User: The target is a PIG-L family deacetylase.

Target sequence: MRVLVFGAHPDDETIGMGGTIYKHTQRGDGVWVVIMTHGDAGSMEVSSEELIELRKKETVAACKVLGVANVEFLGFKDEFLFLNEDTLTKVGKIIRSYKPHRVYAHHGDVSLSEDNLDHINTFRIVSRTVFALKWPFLPQMGKEAWEVKEFYAYEVLSPIQEPNAFVDITDVMKVKLEAMAKYESQMKWGLWDKAVKSLNNFRAKINRRGEYAEAFKVIKTTIF

Starting binder: SDELDLDDDDDDDDIIEMLIDFFFDMMGPYAKKMKRKGKGKVTSKKGAAVSKAAFQRAAAIVKSLWDEVKRRRRRRRGDDDDDDDD

Modelled complex:
């Protein structure tokens, strides 16, 4: 199966669904990760250019631990990701080129008013392309139409309000934590591993999915 | 002992303990993240404002998870959940 995972910022994919990514790669699925923004808006100690390169290296290292086949960086500025022709075209080209069977993106729920705009707009851009590209239009995104059959939203630390799919990651949680540790610049500023473990533990216990689980919302699926 | 029973109010202490753990595990990272985005080095007044914002965010997230537990409990018991929309 070809799997495509969108993150708004470097680390979204690992924090949100690193266990699920590893389960995909261990069963022989091809997983590509696409990072929308540089994640460069929060630097206190280094220039934006230095932070961009550091976070790219960390992302590649984390994705290697997870067995990801390819990582692509779209290079948009942190805090300034917008739904427009440029973002739609770049995402659309990736979808029609890779032809994924399944797509994952961060959820776009605004019910917690402090959620990050880049997360919301990543979801909007990915949703628009997933639903539009099955039709033989938009040749600027590739000549061949492609229908993504399965589309799921994942959470990072802003929880999905009504999740309806859960993956038991108990047996791979160690690998998820190892991948998270590759984001050394983020681990210096905060110990996200504890918060992620607590959320994954809650998701597992309340849904009877072992010790750790990742939660999703089904946006599109097929019965077959 | 490891499985939670959503129909049993005696499990509320275990669920609440998990949510309290999550609340405190978020407080440190969120406070640091908010300081970075605000060009984060602050006077004691700005530090207090950032800590309040991190607290409010973590509390809202934990409340949303507790509200999810309550909604699932009502659906599983077959209770009318029309009263839960506000």
């Amino acid at each position: 199966m070809r799997v495509l995972v969108f993150g708004a910022h470097p680390d979204d994919e690992t924090i949100g669904m690193g266990g699920t990514i590893y389960k995909h790669t261990q069963r022989g699925d091809g997983v590509w990760v696409v990072i929308m923004t540089h994640g460069d808006a929060g630097s206190m100690e280094v220039s934006s250019e230095e932070l961009i390169e550091l976070r790219k290296k960390e992302t590649v290292a984390a994705c290697k631990v997870l067995g990801v086949a390819n990582v692509e960086f779209l290079g948009f500025k942190d805090e300034f990701l917008f739904l427009n022709e440029d973002t739609l075209t770049k995402v659309g080209k990736i979808i029609r080129s890779y032809k994924p069977h399944r797509v994952y993106a961060h959820h776009g729920d605004v019910s917690l008013s402090e959620d990050n705009l880049d997360h919301i707009n990543t979801f909007r851009i990915v949703s628009r392309t997933v639903f539009a590209l099955k039709w033989p239009f938009l040749p600027q995104m590739g000549k061949e139409a492609w229908e993504v059959k399965e589309f799921y939203a994942y959470e990072v630390l802003s929880p999905i309000q009504e999740p309806n799919a859960f993956v038991d990651i108990t047996d791979v949680m160690k690998v998820k934590l190892e991948a998270m540790a590759k984001y050394e610049s983020q681990m210096k500023w905060g110990l996200w591993d504890k918060a992620v473990k607590s959320l994954n533990n809650f998701r597992a216990k309340i849904n009877r999915r072992g010790e750790y689980a990742e939660a999703f919302k089904v946006i599109k699926t097929t019965i077959f | 002992s490891d499985e939670l029973d959503l129909d049993d109010d005696d499990d509320d202490d275990d669920i609440i303990e998990m949510l309290i753990d999550f609340f405190f595990d978020m407080m440190g990272p969120y406070a640091k993240k908010m300081k970075r985005k605000g060009k984060g080095k602050v006077t004691s007044k700005k530090g207090a404002a950032v800590s309040k914002a991190a607290f409010q965010r973590a509390a809202a997230i934990v409340k949303s998870l507790w509200d999810e537990v309550k909604r699932r409990r009502r659906r599983r018991r077959g209770d009318d959940d029309d009263d839960d929309d506000d």

Model: Every structure and effect on binding described here comes from computation rather than experiment.

User: How would a binder carrying P29->F + R36->Y + A60->P + R72->H fare against the incumbent, for now the starting design?

Model: Likely worse. Y36 still touches target W189 but loses the arginine's hydrogen bonds to target G42 and Q186. F29 and H72 give up target L191 and N207, respectively. P60 may also strain helix 2, so no single cause stands out.

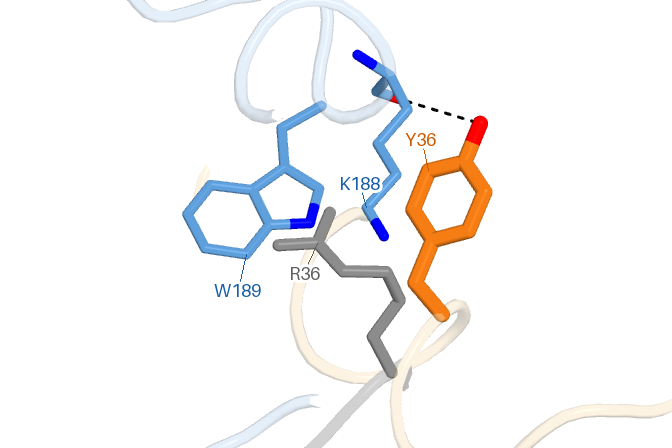
R36->Y near target K188 and W189, with the old binder overlaid on the new pose: old side chain gray, new orange, target residues blue. Here and below, any dashes link polar atoms that lie close in one sampled model; the text follows the consensus of the predictions, so the two can differ.

User: D2->T + M18->K would impair recognition of the target. True?

Model: True, predicted recognition falls sharply, with no reliable binding pose. D2 only grazes target K205, but M18, in helix 1, lies against target F202 and K205. Lysine plausibly fits poorly between an aromatic ring and another positive charge.

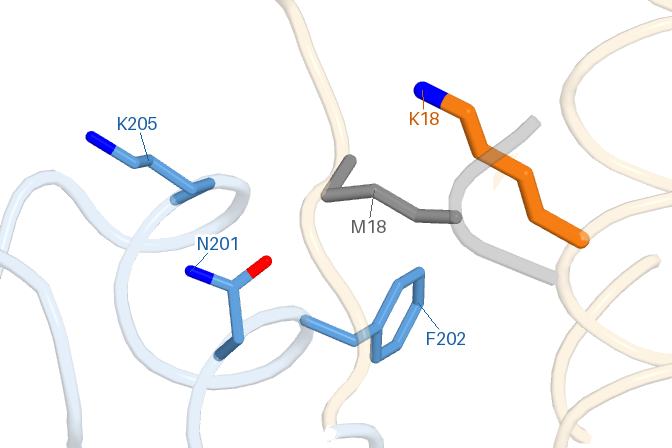
M18->K near target N201, F202 and K205, with the variant overlaid on the earlier pose.

User: Is A60->Q + R71->V predicted to bind weaker than the incumbent, or stronger?

Model: Weaker, by the prediction. In helix 2, R71 forms a salt bridge with target E162 and a hydrogen bond to the Q161 backbone, and valine can make neither. That seems costlier than losing A60's faint touch on target L112.

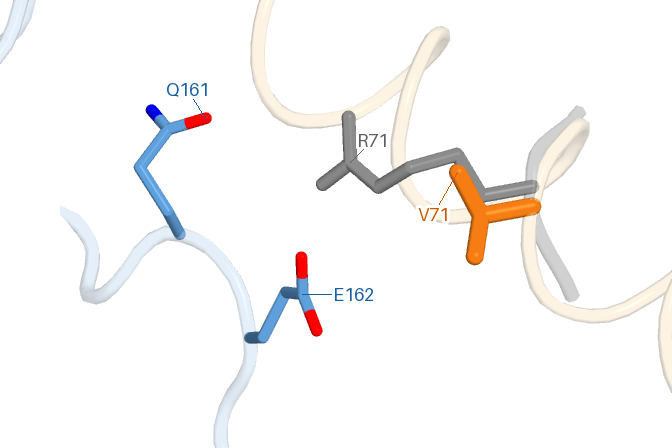
R71->V with target Q161 and E162.

User: Does the M26->L variant retain less predicted affinity than the incumbent?

Model: No, it is predicted to hold more, and becomes the incumbent. Methionine only brushes target L157 and A195, whereas leucine settles against A195. A branched, less flexible side chain probably suits this nonpolar spot beside helix 1.

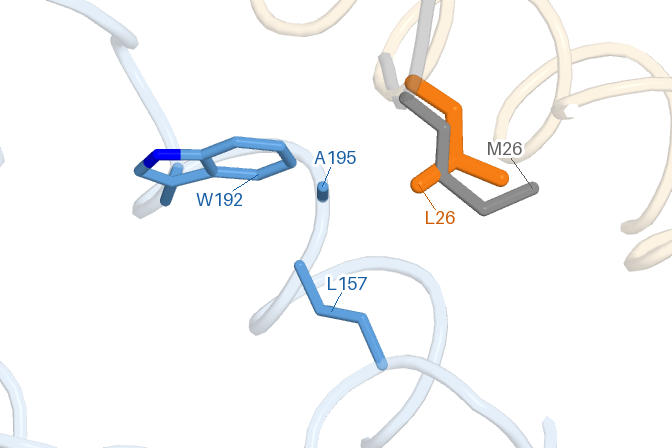
M26->L with target L157, W192 and A195.

User: Is P29->L + R75->F expected to out-bind the incumbent?

Model: No, they tie in the prediction, so the incumbent stays. Loop residue 29 adds target L191 to its W192 contact, while F75 forfeits a salt bridge with target E162. These may cancel, or both may matter little.

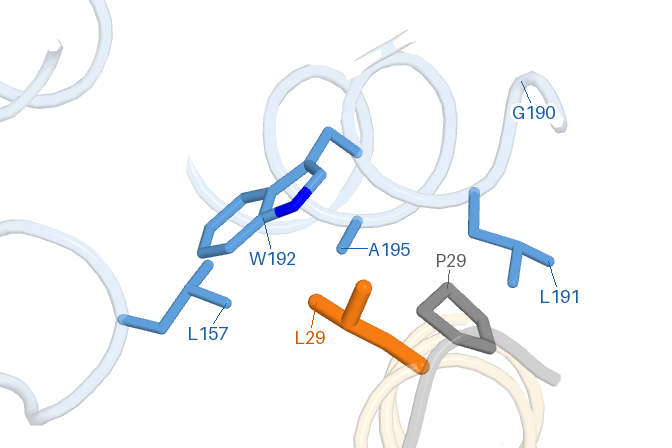
P29->L with target L157, G190, L191, W192 and A195.

User: How would the binder fare with R72->M?

Model: Likely on par with the incumbent, so it is not kept. Position 72, in helix 2, trades a hydrogen bond with target N207 for nonpolar contact with I206, apparently an even exchange.

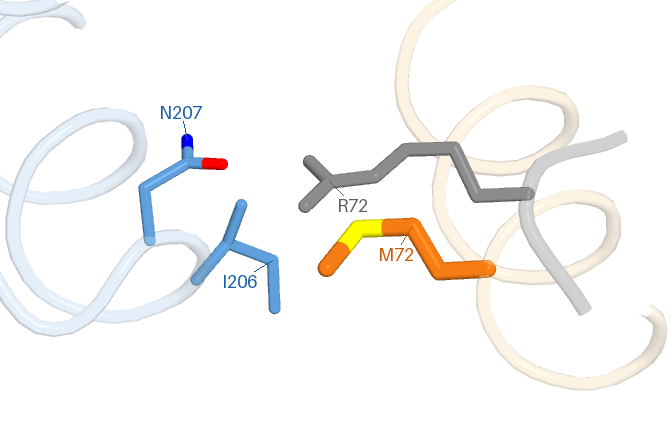
R72->M with target I206 and N207.

User: F22->L + A54->R + E68->Q + R72->M would impair recognition. True?

Model: Not true; predicted recognition improves, making this the incumbent. L22 keeps phenylalanine's contacts with target A195, S198 and L199, and R54 newly reaches target W192. Q68 replaces a salt bridge to target R203 and contact with P163 with hydrogen bonds to R203 and the I160 backbone, plus contact with Q161. Binder S64 also gains a hydrogen bond to Q161. M72 meets target I206 again, but it is neutral alone, so the gain probably involves the other mutations.

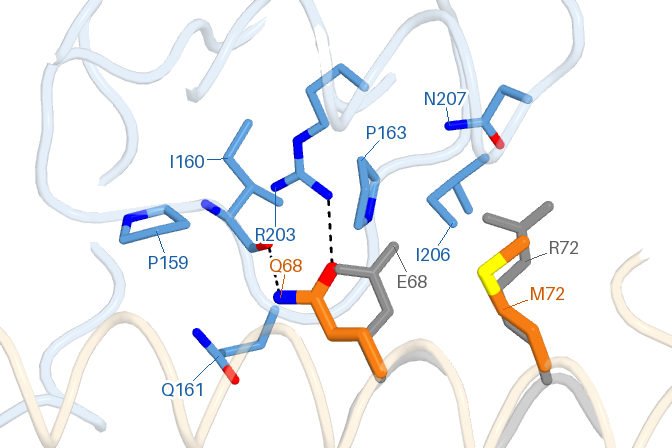
E68->Q and R72->M with target P159, I160, Q161, P163, R203, I206 and N207.

User: Is D21->N + R76->A expected to bind weaker or stronger?

Model: Probably neither; the two are predicted to be roughly equal, and the incumbent stands. Residue 21 skims target S198 either way, and residue 76 has no lasting contact, so neither charge seems needed.

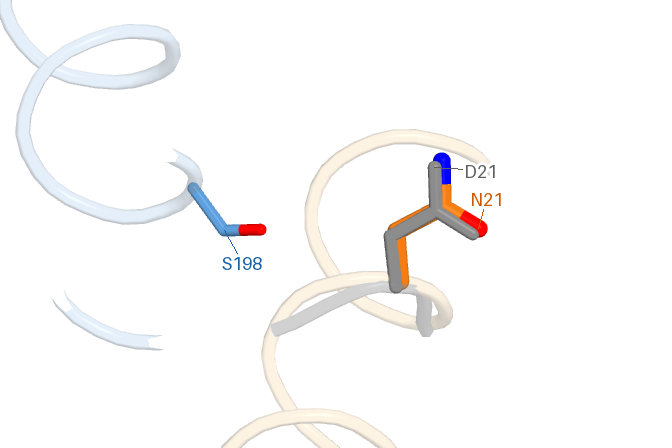
D21->N with target S198.

User: Does L19->S + S64->W retain less computed affinity?

Model: Yes, far less is predicted, and no dependable pose emerges. Serine would remove L19's hydrophobic cover from target F202. Tryptophan could crowd the spot where little S64 touches target L112 and bonds to Q161. Either might be responsible.

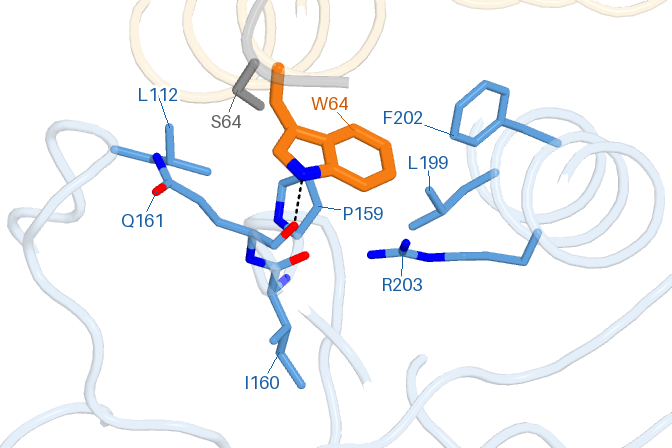
S64->W with target L112, P159, I160, Q161, L199, F202 and R203.

User: Can D82->S out-bind the incumbent in the prediction?

Model: No, a tie is expected, and it is set aside. This position in the acidic tail makes no stable target contact with either side chain.

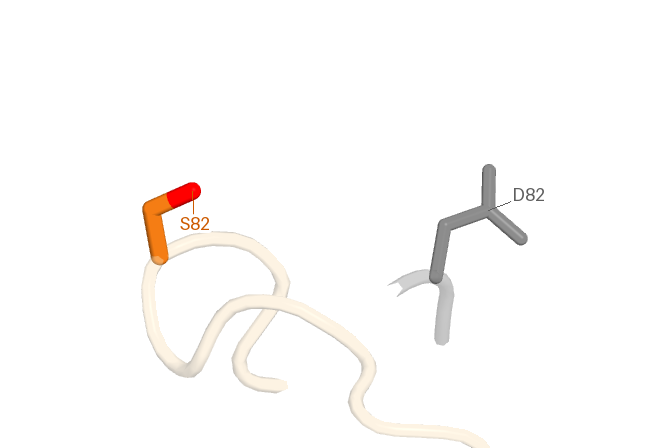
D82->S, with the old binder overlaid on the new pose and no target residue near enough to draw.

User: How would L22->P + I61->M + S64->L + R71->V fare?

Model: Likely far worse, with no convincing placement on the target. Proline could disrupt helix 1 where L22 meets target A195, S198 and L199. L64 and V71 cannot make their predecessors' polar bonds to target Q161 and E162, and M61 reshapes a contact with target P159. The blame cannot be divided.

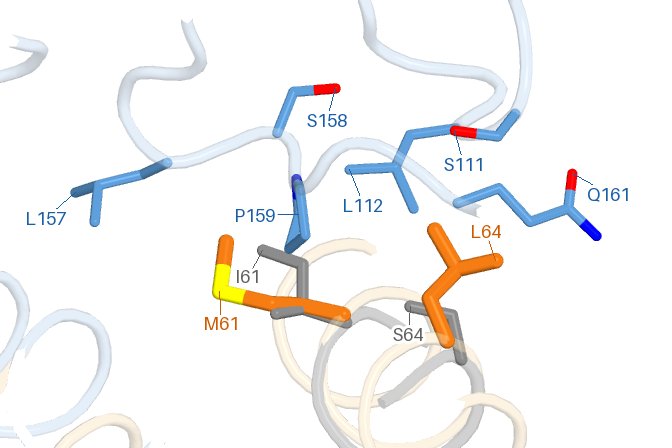
S64->L and I61->M with target S111, L112, L157, S158, P159 and Q161.

User: D5->E + L19->V + R54->N + L65->K would impair recognition. True?

Model: True, severely so in the prediction, which leaves the pose unresolved. K65 would put a charge where leucine nestles against target P159 and F202, a plausible cause. V19 and N54 also shorten side chains reaching target F202 and W192, while E5 keeps the charge that pairs with target R208.

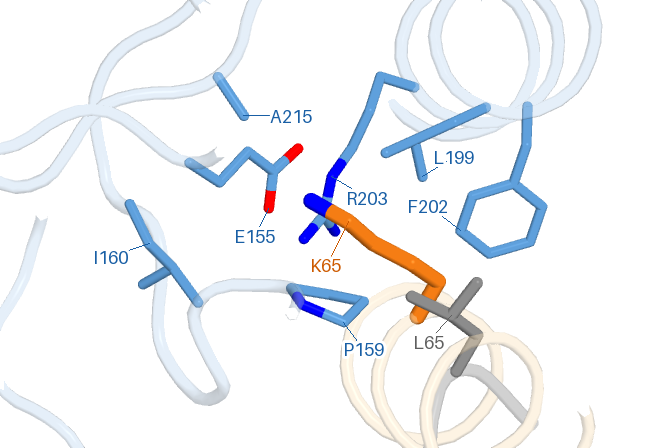
L65->K near target E155, P159, I160, L199, F202, R203 and A215, with the variant overlaid on the earlier pose.

User: Is L6->F + D21->T + L65->M + V69->I predicted to bind weaker or stronger?

Model: Weaker, as modelled. M65 and I69 keep their contacts and add target R203 and I206, respectively, while T21 still skims target S198. However, F6 leaves I206 and binder L22 loses target A195. The extra bulk may shift the fit, though that is uncertain.

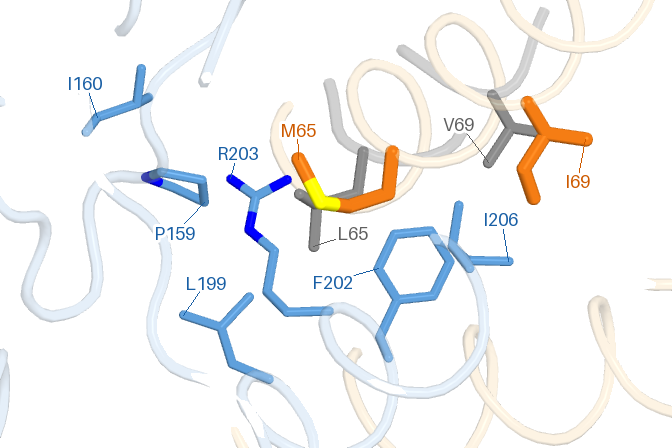
L65->M and V69->I with target P159, I160, L199, F202, R203 and I206.

User: Does K52->Q retain less modelled affinity?

Model: No, predicted affinity is about the same, and the incumbent remains. Neither side chain at this helix 2 position engages the target consistently.

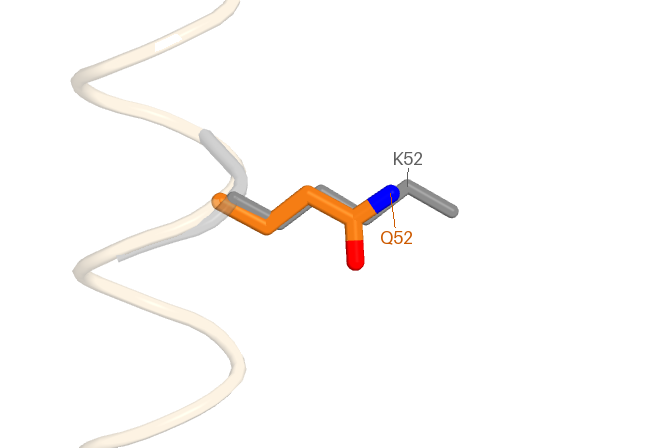
K52->Q, with no target residue near enough to draw.

User: Is I15->M + D21->P expected to out-bind the incumbent?

Model: No, it is predicted to fall far short. Residue 15 still meets target I206 and residue 21 still grazes S198, so their contacts explain little. Since asparagine is tolerated at 21, I suspect proline, which breaks backbone hydrogen bonding inside helix 1.

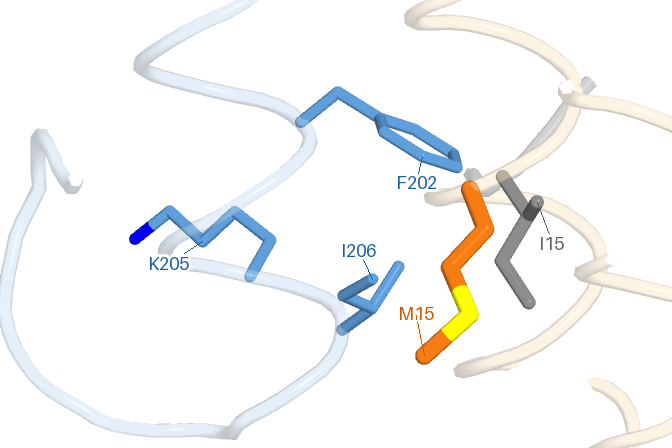
I15->M with target F202, K205 and I206.

User: How would I20->V + S44->P fare?

Model: Likely better, and it becomes the incumbent. Neither position, in helix 1 and strand 2 respectively, holds a target contact before or after. Binder L4 even loses target K205 and R208, and M18 loses F202. The contacts do not explain the gain; an effect on the binder's own fold is possible.

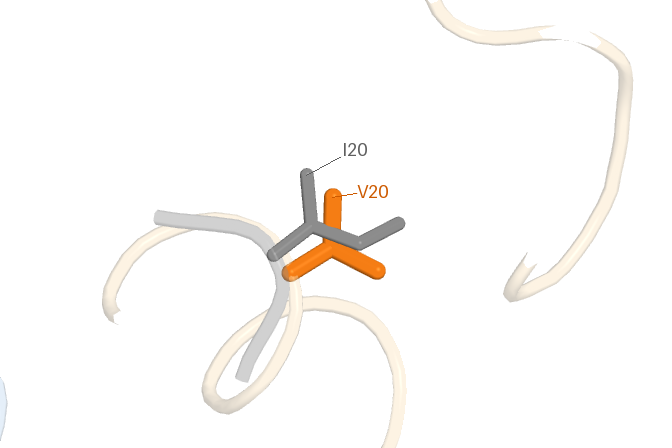
I20->V, with no target residue near enough to draw.

User: D25->T + Q68->M + R71->Q + R75->Y would impair recognition. True?

Model: True, the predicted loss is large. T25 touches target L191 but drops the hydrogen bond to S198. M68 loses its bonds to target I160 and R203, Q71 loses Q161, and both salt bridges to target E162 disappear. Binder I15, L22 and L26 shed contacts too. Removing so many polar links together probably loosens both helices.

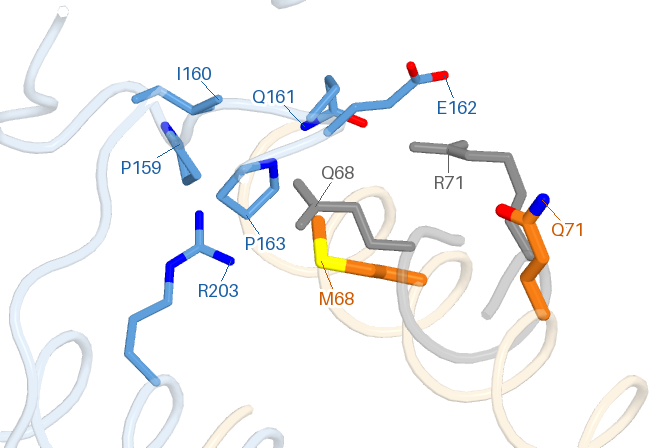
Q68->M and R71->Q with target P159, I160, Q161, E162, P163 and R203.

User: Is L19->K + L22->A + R57->K + S64->V expected to bind weaker or stronger?

Model: Much weaker in the prediction, with no trustworthy pose. K19 would bring charge to target F202, A22 would leave space beside target A195 and L199, and V64 lacks the hydroxyl that bonds to target Q161. R57 only brushes target S113 and D115, so its conservative replacement is the least suspect.

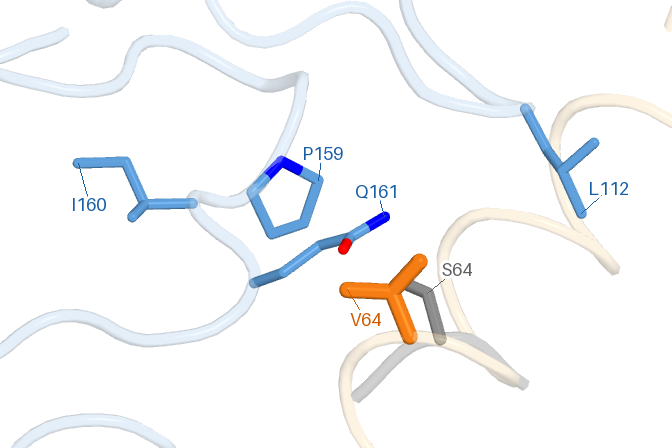
S64->V with target L112, P159, I160 and Q161.

User: Which design is best overall?

Model: The one carrying I20->V + F22->L + M26->L + S44->P + A54->R + E68->Q + R72->M. Its predicted binding is far better than the start's, and its interface is modelled with confidence.

Final binder: SDELDLDDDDDDDDIIEMLVDLFFDLMGPYAKKMKRKGKGKVTPKKGAAVSKARFQRAAAIVKSLWDQVKRMRRRRRGDDDDDDDD

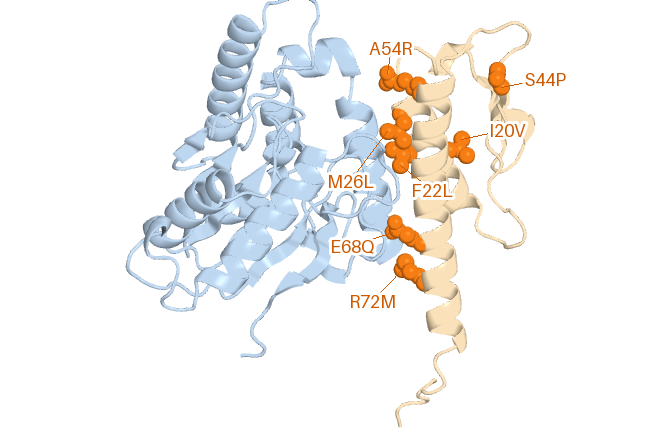
The whole final complex, target pale blue and binder pale orange, with side chains that differ from the start as orange spheres.

User: What does this target want from a binder?

Model: The predictions favor two helices presenting medium-sized hydrophobic side chains. Binder L22 and L26 cover the patch around target A195, and L19, L65 and V69 surround target F202. I61 meets target P159, M18 meets K205, and I15 and M72 meet I206. Only leucine at 26 shows a benefit in isolation.

Alongside these, they favor polar partners: D25 for target S198, a small S64 for Q161, Q68 for the I160 backbone and R203, and R71 for Q161 and E162. R75 also pairs with E162 but appears more dispensable, and the charges at 21, 52, 76 and 82 seem to matter little.

They disfavor prolines within the helices, lysine at 18, 19 or 65, shrinking L19 or L22, replacing S64 with a hydrophobic residue, and losing R71. Each warning rests on combined mutations, so individual costs remain inferred.